Researcher: The target is ribosome maturation factor RimM from Actinomycetota: MSAFLHAGRVGKAHGLDGSFVVTRPRAALLTGGARVTVGGVEREIARRAGTQEHVILRLAGVGARAELAPLRGADLLVSRAAAPPLGADEFWAEDLQGLRVFDGERDLGRVRRLVELPSCEVLELESELLVPLVRDAVRRVDVAGGVVEVDAAFLGV

The starting design is a 66-residue minibinder: MEKEINEALNEITLSLIREAIEKGILPPPGALPPRGRVRKRDGKYKSYPSAAAVIIADLLEMLEKN

Modelled complex:
């Protein structure tokens, strides 16, 4: 399990003062005064602007458009220790990728990715098996142990 | 016989996902990692007989609204 969460990427410049638009932002992780790692360097968020969907940041030490240029496309990483706490049945999406899926001792394979549907997320396994993230299908998720326990009968396998 | 029905339902589900991707309703395979927090839902409120029923119901609703 990585010590960091992805919070977005450095997008295009916004003006001349080193501000930039965040690509695919996780706005809850990108508050003013928070610390992000970009290109292996930890920097404080000096200014946060925009909306939840259109986040604009300026980083301490990056005060001009020219200083921003080498950072374009870089991931914005936030320490897990700084992230808001998760609820009982909540997970970071990246933590579900790669988990091994079992019904008892029966290994059904690994989670390849998530598919977002209106009522729930669906875990797509490497075998193309689809596991809706609902109580009837998923008995438990153990991120630390790397395991998802499911009801194979409910899944039709 | 039950296995054949489940296999057919799974194929229908995958076909609907492919259709949704082609229509731009869902992101294509290999898209950027999913964003943010996800939540395991309490299935009690939506009591379904199988996983395929859950997925098909959502996919049909998505496709109908587009």

Where does it sit?

Modeller: Its short strand and adjoining loop pair with the target backbone at Phe91, Asp89, Leu133 and Arg135. Its helices cover a hydrophobic patch including target Leu117, Leu130 and Pro132. All structures and outcomes here are computed predictions, not measurements.

Researcher: Does changing binder arginine 37 to glutamate and methionine 62 to phenylalanine improve affinity?

Modeller: No, predicted affinity drops. Arg37 had a salt bridge to target Glu90, and Met62 touched target Leu117 and Pro118. Charge repulsion is plausible, but the mutant cannot be placed reliably, and neither edit is isolated.

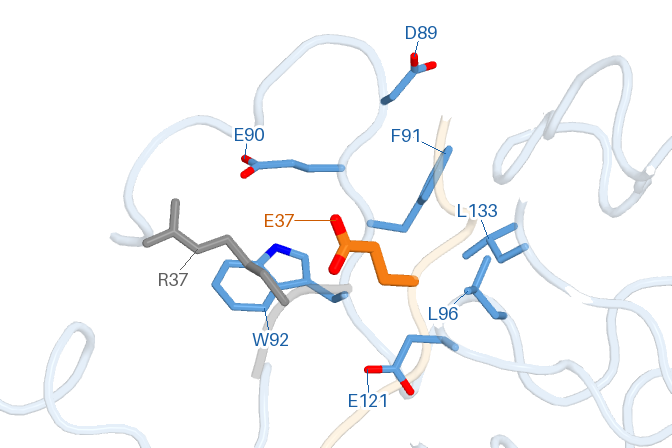
Arginine 37 to glutamate, overlaid on the earlier pose, with the old side chain gray, the new orange, and target residues including Glu90 and Trp92 blue. In every panel, a dashed line is a polar contact in that particular model; a bond that most other predictions lack is treated as absent in the text.

Researcher: Gain, loss or no change from lysine 40 to methionine?

Modeller: No predicted change. Methionine keeps the backbone pairing with target Asp89 and loses hydrogen bonds to target Val138 and Arg139. Added packing against target Arg135 may compensate.

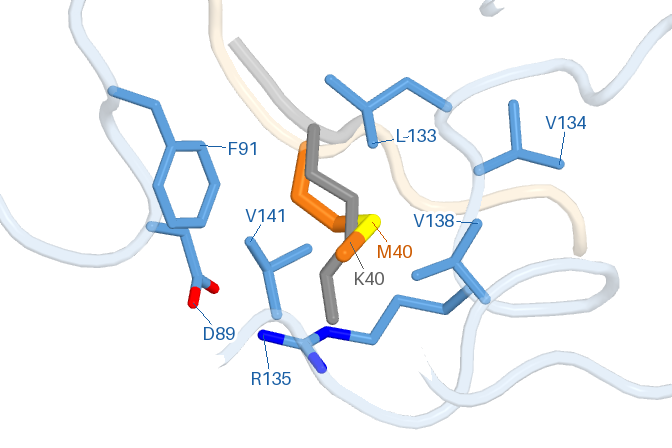
Lysine 40 to methionine, beside target Asp89, Arg135 and Val138.

Researcher: Would the arginine 35 to lysine mutant be preferred over the best design so far?

Modeller: No, neither is predicted to bind better. Arginine rested against target Arg24, while lysine only grazes target Arg26 and Glu116, suggesting the old contact matters little.

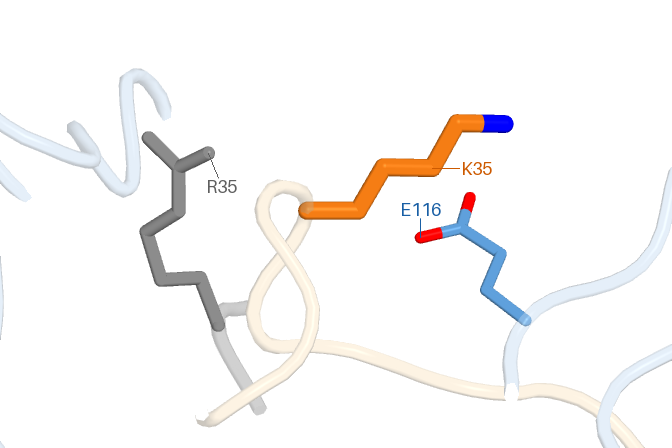
Arginine 35 to lysine, overlaid on the new pose near target Glu116.

Researcher: Could tyrosine 48 to phenylalanine weaken the interaction?

Modeller: Unlikely; it is expected to stay similar. Either ring only brushes target Phe154, so the hydroxyl seems dispensable.

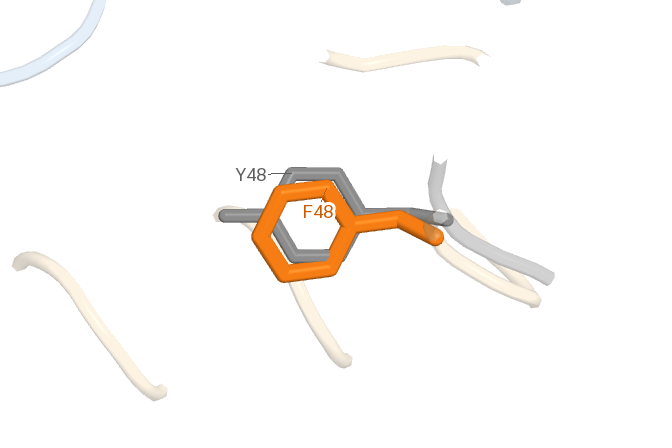
Tyrosine 48 to phenylalanine, with no target residue close enough to draw.

Researcher: Is it true that arginine 35 to glutamine with methionine 62 to lysine leaves binding unaffected?

Modeller: Yes, essentially, in the prediction. Gln35 gives up target Arg24, and Lys62 keeps target Pro118 but loses Leu117. Neither lost contact appears essential.

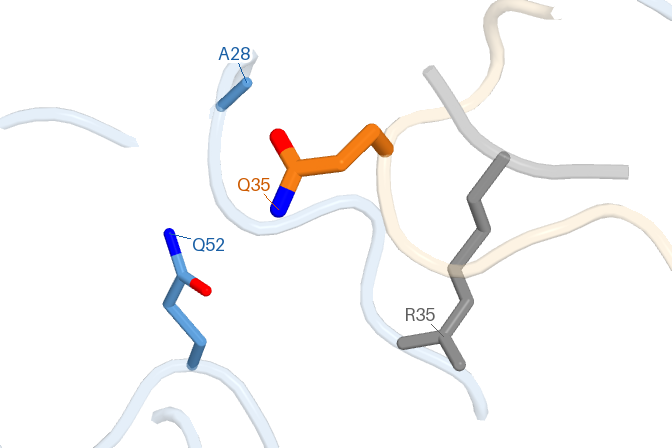
Arginine 35 to glutamine, overlaid on the new pose near target Ala28 and Gln52.

Researcher: What do proline 33 to tyrosine and arginine 37 to methionine do to affinity?

Modeller: They leave predicted affinity alone. Tyr33 adds contact with target Leu114 and Val115. Met37 loses the salt bridge but still lies against target Leu86, Glu90 and Trp92. Either that packing suffices or the edits offset each other.

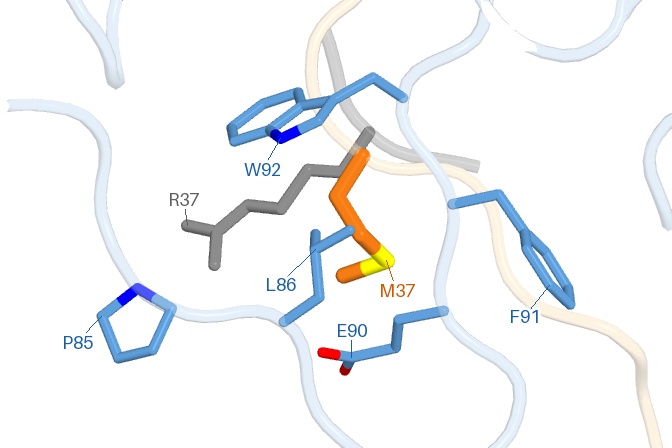
Arginine 37 to methionine, beside target Leu86, Glu90 and Trp92.

Researcher: Do methionine 1 to serine and lysine 40 to arginine improve affinity?

Modeller: Yes, predicted affinity improves, and both edits carry forward. Neither residue at position 1 holds a target contact. Arg40 keeps lysine's hydrogen bonds and adds a salt bridge to target Asp89 and packing against target Arg135, despite their like charges. Its broad guanidinium group is the likelier cause, though the edits come together.

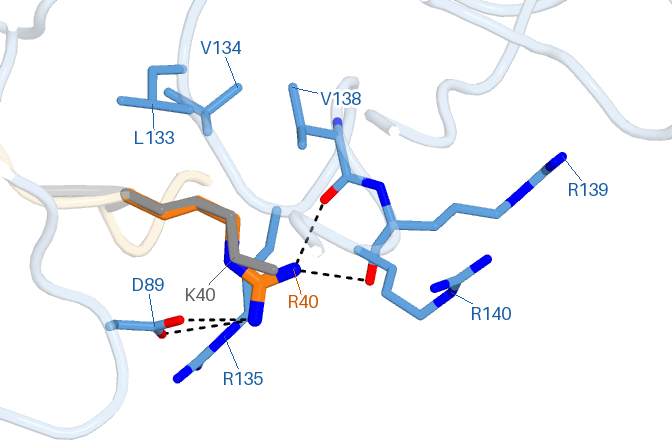
Lysine 40 to arginine, among target Asp89, Arg135, Val138 and Arg139.

Researcher: Gain, loss or no change from arginine 37 to methionine with leucine 59 to tyrosine?

Modeller: A large predicted loss. Met37 still touches target Trp92, but Tyr59 loses leucine's contact with target Leu117. Since Met37 was tolerated in another pairing, suspicion falls on the bulky ring at 59.

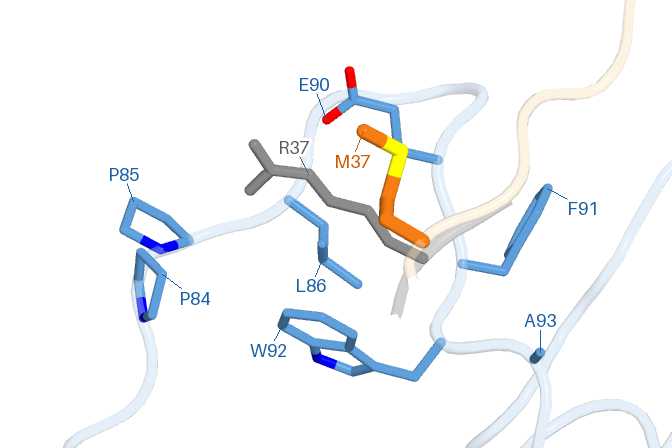
Arginine 37 to methionine, near target Leu86, Glu90 and Trp92.

Researcher: Would leucine 26 to isoleucine with arginine 39 to tyrosine be preferred over the best design so far?

Modeller: No, modelled binding is similar. Ile26 sits more closely against target Val115, while Tyr39 keeps target Glu90 and loses Asp89. Binder position 39 may not need a charge.

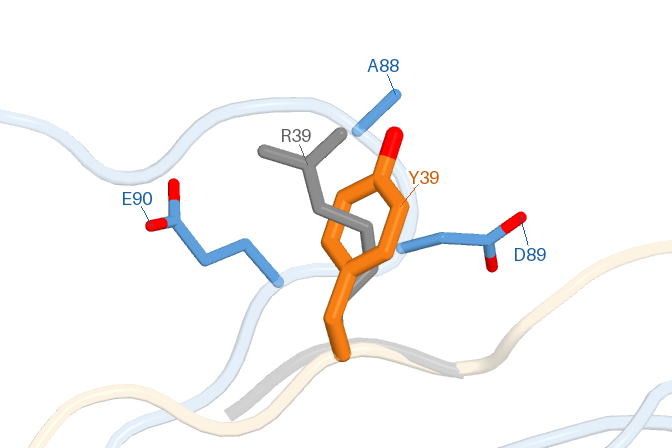
Arginine 39 to tyrosine, beside target Ala88, Asp89 and Glu90.

Researcher: Could glycine 36 to phenylalanine weaken the interaction?

Modeller: Yes, it is predicted to weaken it greatly. Glycine's backbone bonded to target Arg26. In a shifted pose, Phe36 contacts target Leu96 and Leu114 and takes over the pairing with target Phe91 from binder Val38. Displacing the strand probably costs more than the ring gains.

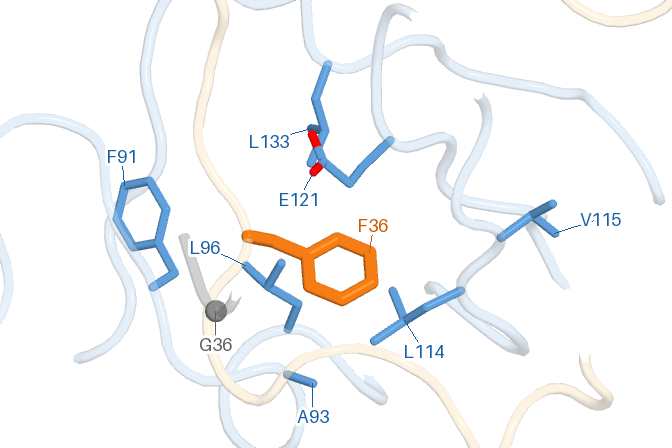
Glycine 36 to phenylalanine, overlaid on the new pose among target Phe91, Leu96 and Leu114.

Researcher: Is it true that arginine 35 to threonine with glycine 36 to alanine leaves binding unaffected?

Modeller: Yes, predicted binding holds. The pose shifts here too, with Ala36 pairing with target Phe91. Thr35 trades a salt bridge to target Glu121 for a hydrogen bond to target Glu90 and nearby packing, which may offset the shift.

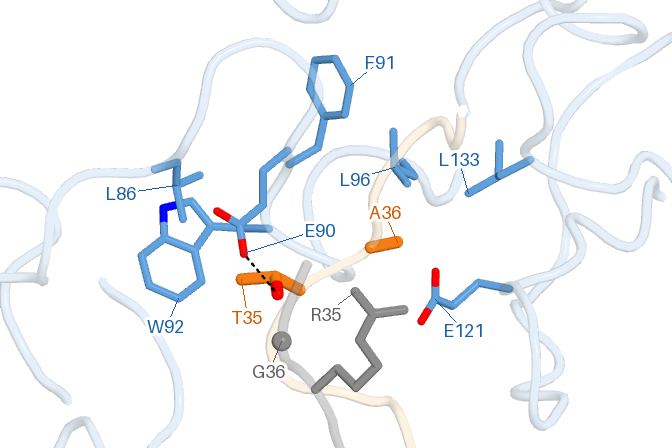
Arginine 35 to threonine and glycine 36 to alanine, overlaid on the new pose near target Glu90, Phe91 and Glu121.

Researcher: What does aspartate 42 to glutamate do to affinity?

Modeller: It reduces predicted affinity. Aspartate formed a salt bridge with target Arg135, which glutamate hardly reaches. The charge is unchanged, so the longer side chain may fit this loop poorly.

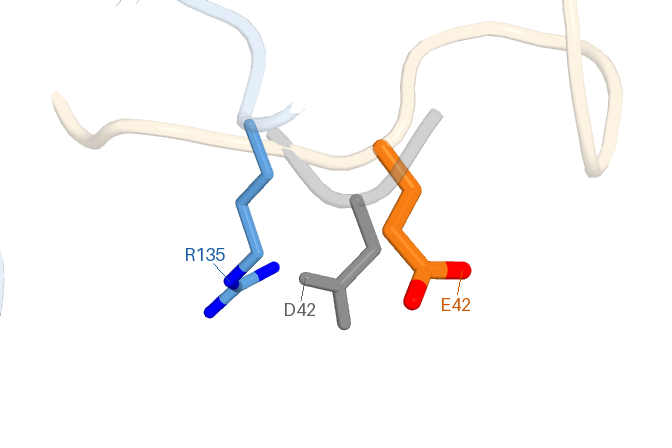
Aspartate 42 to glutamate, beside target Arg135.

Researcher: Do glycine 43 to tyrosine and leucine 59 to tryptophan improve affinity?

Modeller: No, predicted affinity falls sharply. Tyr43 gains contact with target Ser119, Cys120 and Val134, but Trp59 only skims target Leu117. Again a ring seems a poor substitute at 59, although losing glycine's flexibility could also hurt.

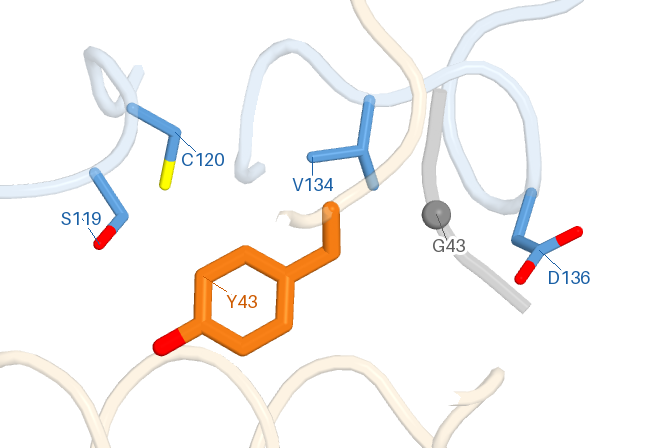
Glycine 43 to tyrosine, near target Ser119, Cys120 and Val134.

Researcher: Gain, loss or no change from proline 33 to isoleucine with proline 34 to tryptophan?

Modeller: A large computed loss. Ile33 loses proline's contact with target Ala93, and Trp34 remains peripheral, near target Pro25 and Arg26. The contacts explain little; removing both prolines may loosen the loop.

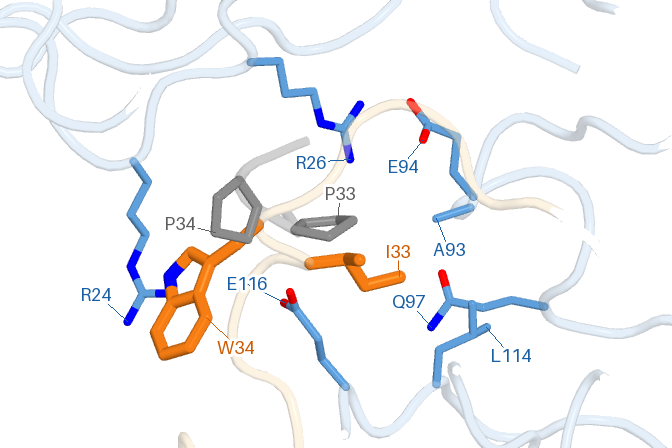
Proline 33 to isoleucine and proline 34 to tryptophan, near target Arg26, Ala93 and Glu116.

Researcher: Would the serine 47 to glutamate mutant be preferred?

Modeller: No, the best design so far is predicted to bind better. Serine only grazed target Phe154 and glutamate has no lasting contact, so the interface offers no clear explanation.

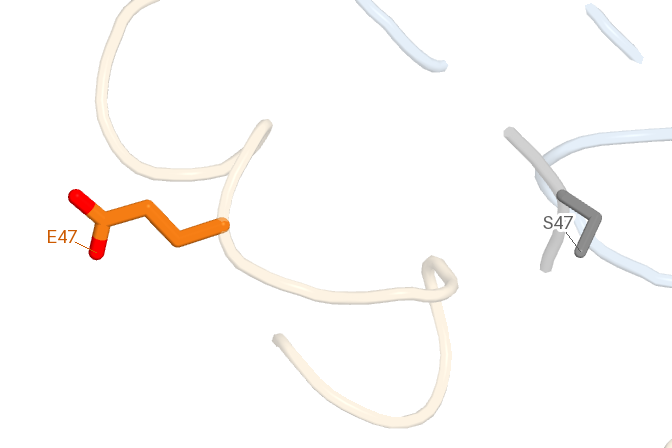
Serine 47 to glutamate, overlaid on the new pose, with no target residue close enough to draw.

Researcher: Could isoleucine 21 to proline with arginine 39 to lysine weaken the interaction?

Modeller: Yes, severely, by prediction. Lys39 retains contact with target Asp89 and Glu90. Ile21 hardly touched the target, but proline may disrupt its helix, and binder Leu59 loses target Leu117. That points to proline without isolating it.

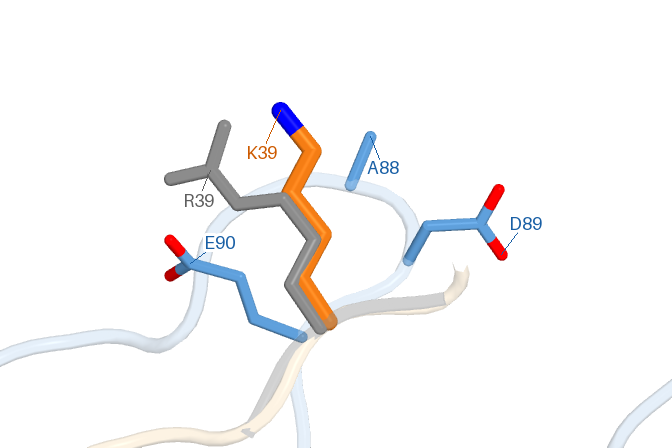
Arginine 39 to lysine, beside target Ala88, Asp89 and Glu90.

Researcher: Is it true that aspartate 42 to alanine leaves binding unaffected?

Modeller: No, predicted binding rises, and the edit carries forward. Alanine gives up the salt bridge and only brushes target Arg135 and Asp136. Given the glutamate result, a small neutral residue may suit this spot, perhaps by avoiding repulsion from target Asp136.

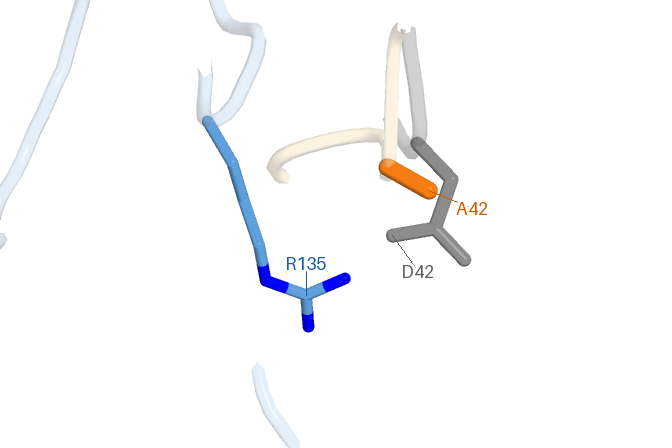
Aspartate 42 to alanine, beside target Arg135.

Researcher: What does lysine 44 to glutamate do to affinity?

Modeller: It greatly reduces predicted affinity. The backbone hydrogen bond to target Asp136 disappears, as do distant ones from binder Asn6 and Asn10. An acid near target Asp136 may push the loop away.

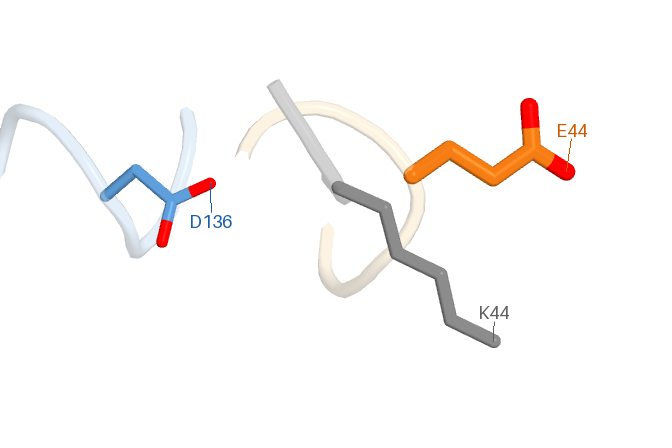
Lysine 44 to glutamate, beside target Asp136.

Researcher: Do arginine 40 to lysine and alanine 42 to aspartate improve affinity?

Modeller: No, predicted affinity drops steeply. Asp42 regains its salt bridge to target Arg135, while Lys40 lacks the one to target Asp89. Binder Ser1 remains, so it seems unable to sustain the earlier gains alone.

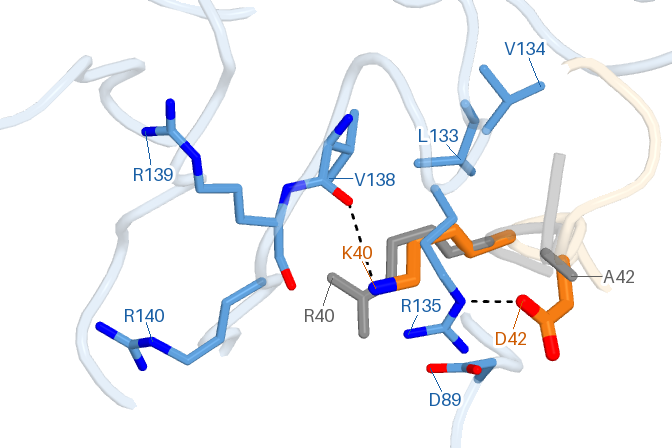
Arginine 40 to lysine and alanine 42 to aspartate, near target Asp89, Arg135 and Val138.

Researcher: Which design is best overall?

Modeller: The one carrying methionine 1 to serine, lysine 40 to arginine and aspartate 42 to alanine. Its interface is confidently modelled, and it is predicted to bind far better than the start: SEKEINEALNEITLSLIREAIEKGILPPPGALPPRGRVRRRAGKYKSYPSAAAVIIADLLEMLEKN

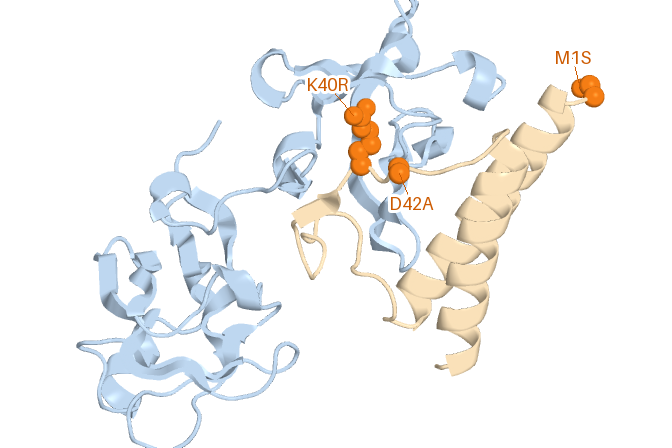
The final complex, with the target pale blue, the binder pale orange and the changed side chains as orange spheres.

Researcher: What does this target want from a binder?

Modeller: The predictions favor backbone pairing supported by hydrophobic packing. Binder Val38 pairs with target Phe91, binder Arg40 with target Asp89, and binder Arg41 with target Leu133 and Arg135. On the helices, binder Leu14 and Ile17 cover target Leu130, binder Ile55 and Leu59 cover target Leu117, and binder Asp58 hydrogen-bonds to target Ser119. Of these binder positions, only 40 and 59 are probed by edits.

For binder side chains, the predictions favor arginine at 40, a small neutral residue at 42, leucine at 59, a small residue at 36, and arginine or possibly methionine at 37 against target Trp92. Positions 35, 39 and 48 appear more tolerant.

They disfavor acids at binder positions 42, 44 and 47, and phenylalanine at 36. Less certainly, because the edits are paired, they disfavor glutamate at 37, aromatics at 59, proline at 21 and replacing both prolines at 33 and 34. An extra contact or salt bridge does not by itself mean stronger predicted binding.